Design review of a nanobody against a bacterial ChrR-like cupin domain-containing protein

Target, the ChrR-like cupin domain-containing protein: MTDIFMAAMKDGDVVTFHTVETSKQEWEYGGSEGFWLKRLYDRPKAREQTFLMKVDAGAHAESHAHDQTEQIFVVDGTFYDQMRTYNAGDYVLREAGTNHTAGSATGATVLVVYTP

Starting nanobody (VHH): QVQLQESGGGLVQAGGSLTLSCAVSGLAVSNLPMGWFRQAPGKEREFVAAISRNGGSTYYTDSVKGRFTISRDNAKNTVFLQMNSLKPEDTAVYYCAATSLPYVNNYASEDYYDYWGQGTQVTVSS

Predicted starting complex, target first:
């Protein structure tokens, strides 16, 4: 191992980080009107998915339970479920199998992380 | 526990039609994204068709486009594969599959599907 490779190492090997420049991605339809996704990380065998989600102002979706733990961090705007409204900087974790709604009165951008 | 049960397979002459059904039962994750895969003797299992959670999007492998139609009845938690203009090369065991993942980036990839039926035989004679 040389000093050239000390910036990112695992077990003495040079590795690259998984990175995504979201400004270069297009929003994709997210399955419900007014919901859009940018894919950040997707390992379906590991049951892990991470998205940036944009929710249009006034959008509302009836939800379904997921078999994965769902973590949400509000990046911008306000985001609600049937329990409460969350503001930018707020975090919510929903256990696997929890039914919930989703929407935004104002528009929002959220980070959504699915894990086992 | 989610369980998938295929039905509707059988023997049919080339040019004929069959409708496969896949009934979903168990815990109440209604409207899962669903797919059909098939495996001919001695071959790898391959993607046939898929349908999104709400039925708004459908996907087909090239060899079945225009001949096969996937649809769903959300009230019955059932997905259908209408197979028209059947050819001998469509002979295979057909499996339905479902995914619990919130989003599917590639409906043709088996990696997304974590529930599978036991399969139903479709045999197309010349």
């Amino acid at each position: 191992m040389t000093d050239i490779f000390m910036a990112a190492m695992k077990d003495g090997d040079v590795v690259t980080f998984h990175t995504v420049e979201t400004s270069k991605q297009e929003w994709e339809y997210g399955g419900s009107e007014g919901f859009w996704l940018k894919r950040l990380y997707d390992r379906p065998k590991a049951r892990e998915q991470t998205f940036l989600m944009k929710v249009d102002a006034g959008a509302h979706a009836e939800s379904h339970a997921h078999d994965q733990t769902e973590q949400i961090f509000v990046v911008d705007g306000t985001f609600y479920d049937q329990m409460r409204t969350y503001n930018a900087g707020d975090y919510v974790l929903r256990e696997a199998g929890t039914n919930h709604t989703a929407g935004s009165a104002t528009g929002a951008t959220v980070l959504v992380v699915y894990t086992p | 526990q989610v369980q998938l049960q295929e039905s509707g397979g059988g023997l049919v002459q080339a040019g004929g039609s069959l409708t496969l059904s896949c009934a979903v039962s168990g815990l109440a994750v209604s409207n899962l994204p669903m797919g059909w895969f098939r495996q001919a003797p001695g071959k790898e299992r391959e993607f046939v068709a898929a349908i999104s959670r709400n039925g708004g999007s459908t996907y087909y492998t090239d060899s079945v486009k225009g001949r096969f139609t996937i649809s769903r009845d959300n009230a019955k938690n059932t997905v259908f594969l209408q197979m028209n203009s059947l050819k001998p090369e469509d002979t295979a065991v057909y499996y339905c599959a479902a995914t619990s993942l919130p989003y599917v980036n590639n409906y043709a990839s088996e990696d997304y599907y974590d529930y599978w039926g036991q399969g139903t035989q479709v045999t197309v004679s010349s």

The site spanned target strands bearing Leu37, Phe51 and Tyr114 alongside the polar Arg39, Asp42, Arg47 and Gln49. It also included the target's helical Pro44 and Lys45 and its loops around Gly31 and His66. The starting binder approached mainly through CDR3.

All structures here, and every gain, loss or tie, were estimated by computation rather than measured. Numbering runs sequentially along each chain and follows no antibody scheme. Substitutions were always in the binder, and each design was compared with its parent, the best design up to that point.

The first design changed serine 30 to lysine, serine 100 to histidine, leucine 101 to phenylalanine and tyrosine 115 to aspartate. Ser100 had hydrogen-bonded to target Arg47 and touched Asp67, while Leu101 lay against target Pro44, Arg47 and Gln49. The other two had no consistent contact. The design ranked far lower and could not be placed reliably on the target. Rings at adjacent interface positions may have crowded CDR3.

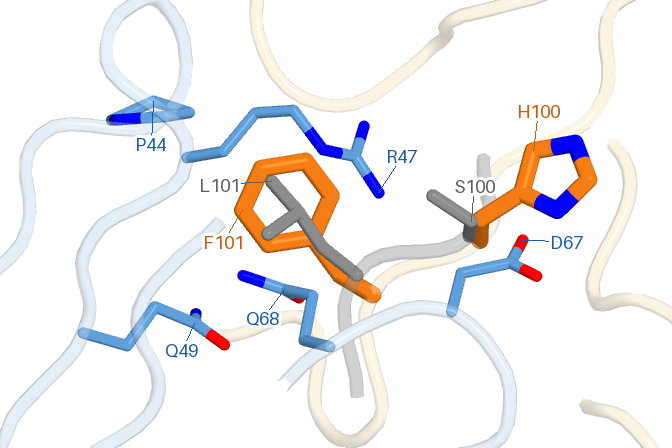
Leucine 101 to phenylalanine and serine 100 to histidine, with old side chains gray, new ones orange and target Pro44, Arg47, Gln49 and Asp67 blue. Here and below, any dashes link polar atoms that lie close in one sampled model; only those that persist from model to model count as bonds in the text.

The second design paired leucine 101 to phenylalanine, beside target Pro44 and Arg47, with tyrosine 115 to alanine, at a position lacking steady contact. It was a much poorer predicted binder, with an uncertain placement. The rigid ring is the likelier cause, since only the leucine had engaged the target, but the effects were not separated.

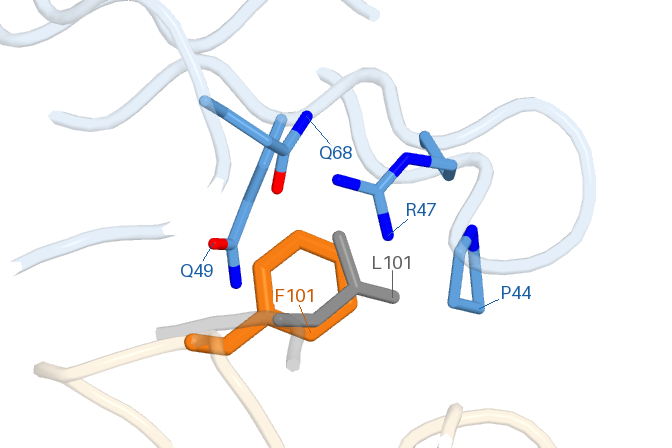
Leucine 101 to phenylalanine among target Pro44, Arg47, Gln49 and Gln68.

Tyrosine 112 to phenylalanine was then tried alone. The tyrosine had rested on target Asp42 and Pro44, with a hydrogen bond to Asp42 and a backbone hydrogen bond to Arg47. This design ranked far below the parent, and no dependable complex emerged. Only a hydroxyl had been removed, suggesting that a plain phenyl ring offered too little reach or polarity beside the target's carboxylate.

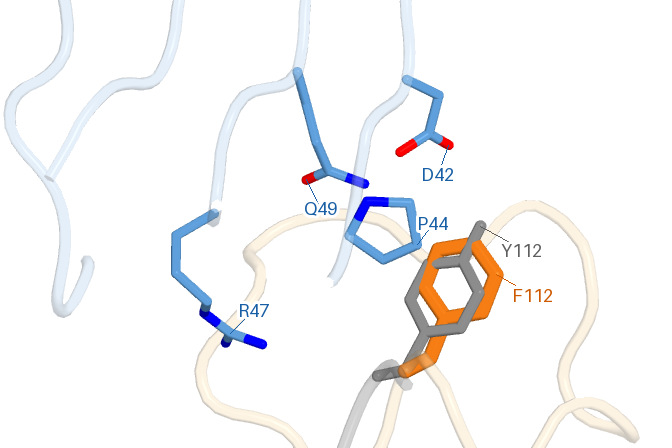
Tyrosine 112 to phenylalanine near target Asp42, Pro44 and Arg47.

The fourth design combined serine 30 to alanine, serine 100 to glycine, leucine 101 to phenylalanine and tyrosine 112 to phenylalanine. All the replaced residues except Ser30 had contacted target Arg47. Predicted binding was far poorer, and the binder's position was unresolved. Phe112 had been damaging on its own, so little could be learned about the rest.

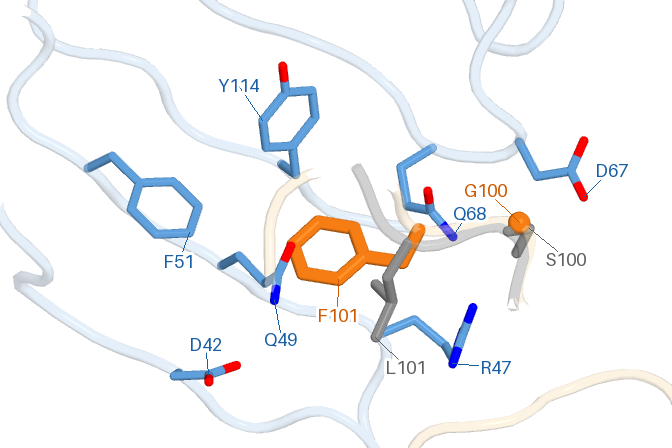
Leucine 101 to phenylalanine and serine 100 to glycine, overlaid on the parent's pose near target Arg47, Gln49 and Asp67.

Next came asparagine 31 to serine, arginine 53 to tyrosine, asparagine 105 to arginine and tyrosine 112 to tryptophan. Asn31 and Arg53 had no regular partners, Asn105 hydrogen-bonded to target Arg39 and Asp42, and Tyr112 sat on target Asp42 and Pro44. The design ranked higher and became the parent.

Tyr53 now lay against target His64 and His66, and Ser31 grazed target Ala65. Arg105 formed a salt bridge with target Asp42 while leaning on Arg39, and Trp112 covered target Asp42 and Pro44 without the tyrosine's hydrogen bonds. Elsewhere, binder Ser100 lost its bond to target Arg47 and met Gln68, and binder Asn54 gained a bond to target Ser32. The added aromatic surface and charge pair plausibly helped, though no single substitution can be credited.

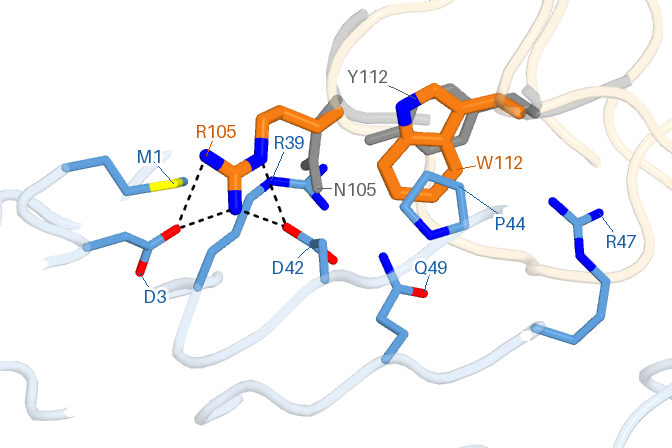
Tyrosine 112 to tryptophan and asparagine 105 to arginine near target Arg39, Asp42 and Pro44.

The sixth design changed serine 100 to leucine and proline 102 to glutamate. The serine had touched target Asp67 and hydrogen-bonded to Gln68, and the proline had rested on target His66 and Tyr114. It ranked much lower, with no trustworthy placement. Leucine cannot make a side-chain hydrogen bond, and glutamate replaces a rigid nonpolar ring with a flexible charge, so either could have unsettled the loop.

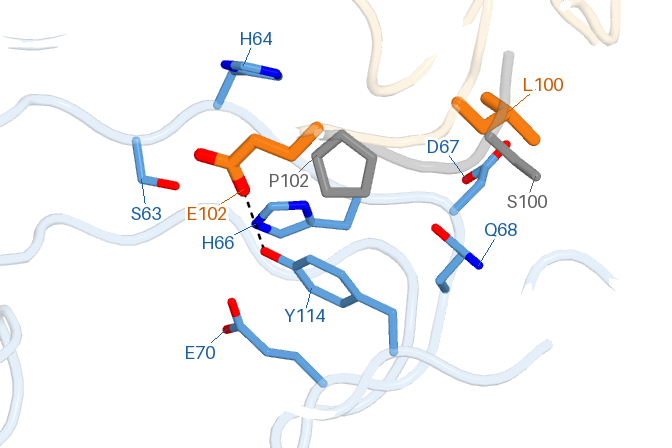
Proline 102 to glutamate and serine 100 to leucine near target His66, Asp67, Gln68 and Tyr114.

The seventh design carried serine 57 to asparagine, leucine 101 to methionine, tyrosine 103 to phenylalanine and tryptophan 112 to tyrosine. Ser57 had only brushed target Tyr29, whereas Leu101 and Trp112 both met target Pro44, and Tyr103 covered target Leu37, Phe51, Met53 and Tyr114. The result was a far poorer predicted binder without a credible pose. Chemically mild exchanges were disruptive together, and the responsible one could not be identified.

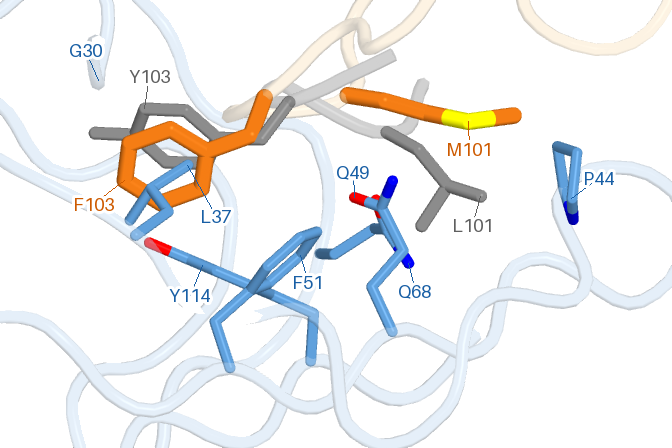
Tyrosine 103 to phenylalanine and leucine 101 to methionine near target Leu37, Pro44, Phe51 and Tyr114.

Serine 31 to methionine lengthened a CDR1 residue that had just reached target Ala65. The ranking was essentially unchanged, and the parent was kept. Methionine did settle against target His64, but this contact apparently added little.

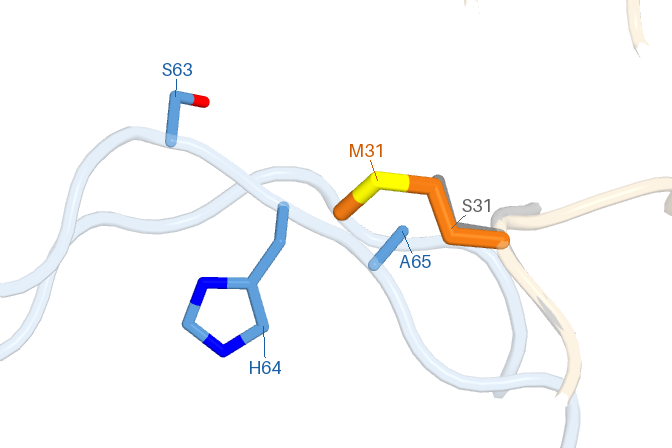
Serine 31 to methionine beside target Ser63, His64 and Ala65.

Aspartate 114 to asparagine neutralized a binder side chain that lay against target Arg47. This gave a better predicted binder and was carried forward. The asparagine made only glancing contact with that arginine, so the contacts do not explain the gain.

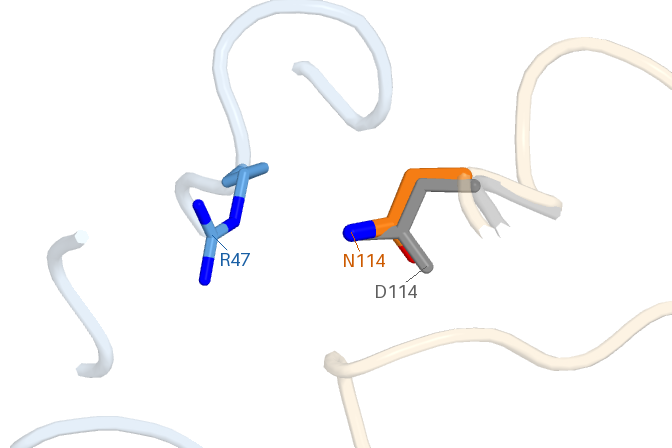
Aspartate 114 to asparagine beside target Arg47.

The tenth design changed glycine 55 to aspartate and serine 57 to arginine, at CDR2 positions with no steady contact in the parent. It ranked higher, and both substitutions were retained. Asp55 rested on target Tyr29 and Gly31 and made a backbone-to-backbone hydrogen bond with the latter, while Arg57 skimmed target Tyr29. Binder Asn54 also gained packing against target Gly31, although binder Leu101 lost touch with target Gln49. A closer fit between CDR2 and this target loop probably helped, but neither substitution was tested alone.

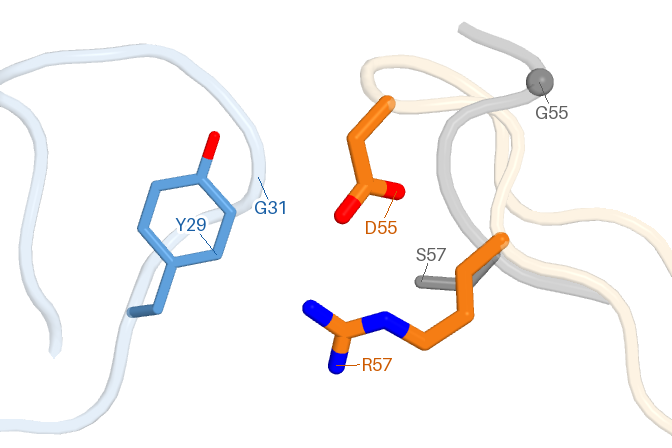
Glycine 55 to aspartate and serine 57 to arginine near target Tyr29 and Gly31, with the old binder overlaid on the new pose.

The next design made the substitutions asparagine 54 to threonine, aspartate 55 to glutamine, aspartate 111 to glutamate and tryptophan 112 to phenylalanine. Asn54 and Asp55 had hydrogen-bonded to the target backbone around Gly31, Asp111 had a salt bridge with target Lys45, and Trp112 touched target Asp42, Pro44 and Gln49. It ranked far lower and found no reliable orientation. This agreed with the earlier result for Phe112, though disturbing CDR2 may also have contributed.

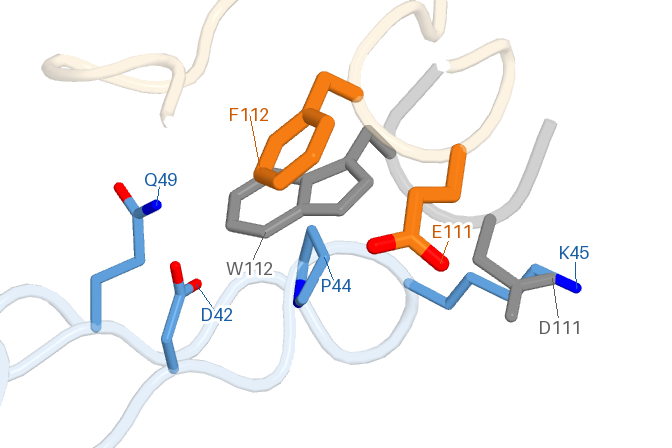
Tryptophan 112 to phenylalanine and aspartate 111 to glutamate near target Asp42, Pro44 and Lys45.

Proline 102 to methionine was then paired with aspartate 111 to glutamate. The proline had contacted target His66 and Tyr114, and the aspartate had paired with target Lys45. The design was a poorer predicted binder. Met102 kept target His66 but lost Tyr114, while Glu111 touched target Pro44 and Lys45 and made a backbone hydrogen bond to Arg47, without the salt bridge. Binder Tyr53 also left target His66. The longer side chains seem to have fitted less well than the compact ones.

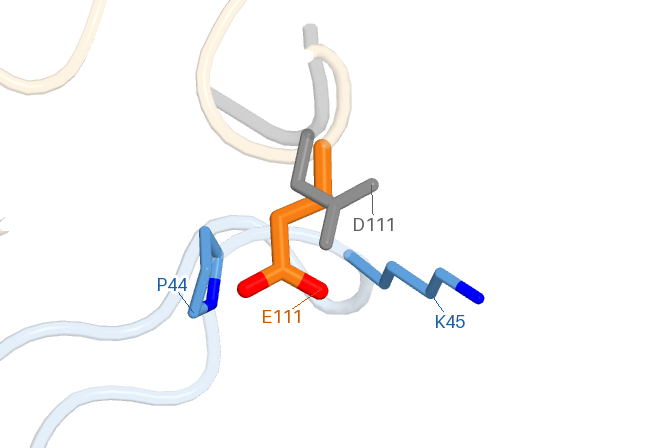
Aspartate 111 to glutamate beside target Pro44 and Lys45.

The thirteenth design changed leucine 101 to valine and arginine 105 to tyrosine. Leu101 had nestled among target Pro44, Arg47, Glu48 and Gln68, and Arg105 had paired with target Asp42, close to the like charge of Arg39. Predicted binding was much poorer. Val101 touched only target Gln68 and Tyr114. Tyr105 spread over target Leu37, Arg39, Asp42 and Gln49, hydrogen-bonding to the last, and CDR2's contacts shifted. These new interactions presumably could not replace the salt bridge and leucine's longer reach.

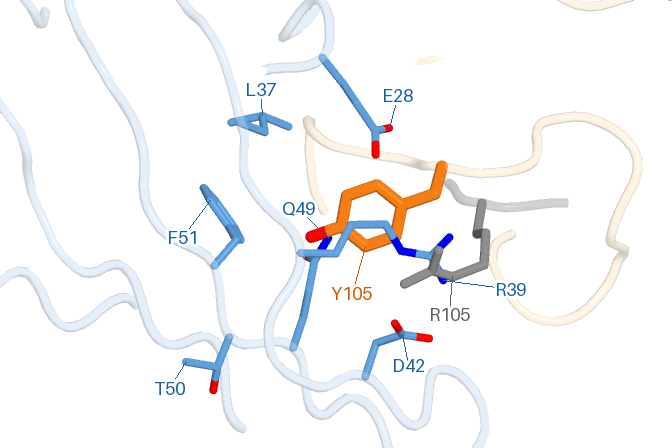
Arginine 105 to tyrosine near target Leu37, Arg39, Asp42 and Gln49.

Aspartate 55 to threonine and leucine 101 to tryptophan followed, replacing residues that had met target Tyr29 and Gly31 and the patch around target Pro44, respectively. The design ranked far beneath the parent, and its docking was uncertain. The indole may have been too bulky for leucine's space, or the branched threonine may have altered the CDR2 backbone.

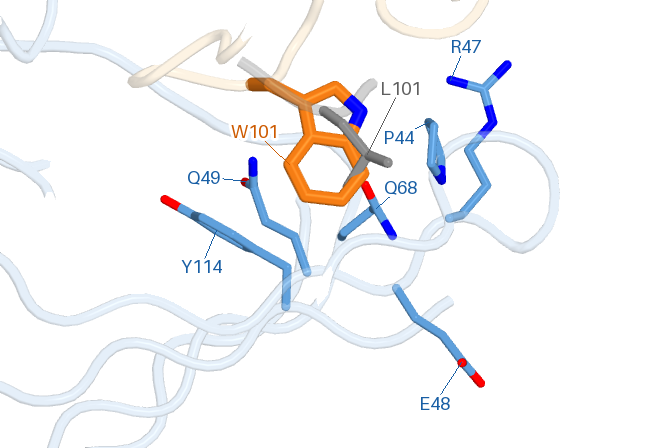
Leucine 101 to tryptophan among target Pro44, Arg47, Glu48 and Gln68.

Another design changed the same residues, with the same prior contacts, by aspartate 55 to tyrosine and leucine 101 to tyrosine. It too was a far poorer predicted binder with no convincing pose. Every aromatic at position 101 had accompanied a large drop, which suggests a shape mismatch, although each came with other substitutions.

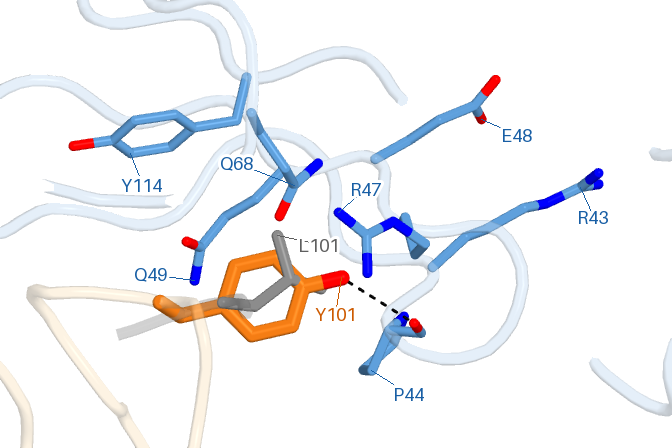
Leucine 101 to tyrosine among target Pro44, Arg47, Glu48 and Gln68.

Tyrosine 53 to valine was combined with serine 100 to alanine. The tyrosine had leaned on target His66, and the serine had touched target Asp67 and hydrogen-bonded to Gln68. This design ranked lower and was not kept. Val53 made no lasting contact, and Ala100 lay against target Arg47 instead. Losing the ring contact and the hydroxyl probably outweighed gains elsewhere, including a hydrogen bond from binder Asn114 to the backbone of target Pro44.

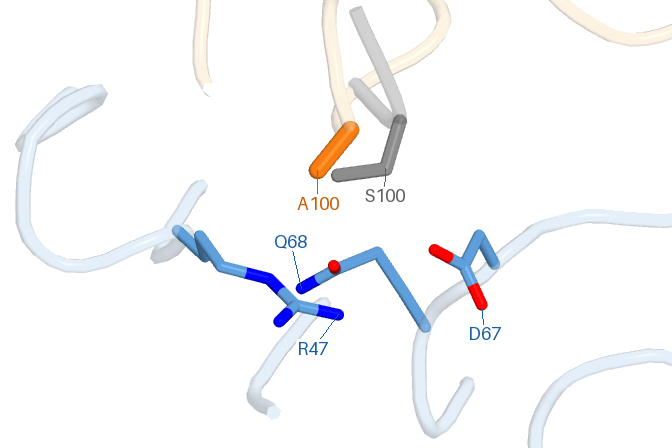
Serine 100 to alanine near target Arg47, Asp67 and Gln68.

The best design overall was the tenth: QVQLQESGGGLVQAGGSLTLSCAVSGLAVSSLPMGWFRQAPGKEREFVAAISYNDGRTYYTDSVKGRFTISRDNAKNTVFLQMNSLKPEDTAVYYCAATSLPYVRNYASEDWYNYWGQGTQVTVSS

It ranked far higher than the starting nanobody and had a confidently predicted interface. It differed from the start by carrying Ser31, Tyr53, Asp55, Arg57, Arg105, Trp112 and Asn114.

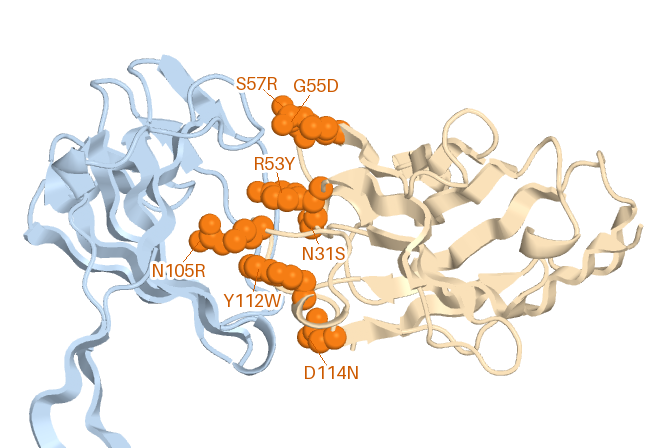
The whole final complex, with the target pale blue, the binder pale orange and side chains that differ from the start as orange spheres.

The predictions favored an interface carried by CDR3. Its core was a small hydrogen-bonding serine at 100 for target Gln68, leucine at 101 against target Pro44 and Arg47, proline at 102 on target His66 and Tyr114, and tyrosine at 103 over the target's hydrophobic strand residues. Binder Arg105 and Asp111 complemented the charges of target Asp42 and Lys45. Position 112 suited an aromatic with a polar group, tryptophan in the best design, and neutral asparagine was preferred to aspartate at binder position 114. In CDR2, the favored arrangement put Tyr53 on target His66, with Asn54 and Asp55 bonding to the target backbone around Gly31.

The predictions most directly disfavored phenylalanine at 112. Designs that replaced Ser100, Leu101 or Pro102, or lengthened Asp111, also always ranked lower, so those changes look best avoided, although that evidence came entirely from combined substitutions.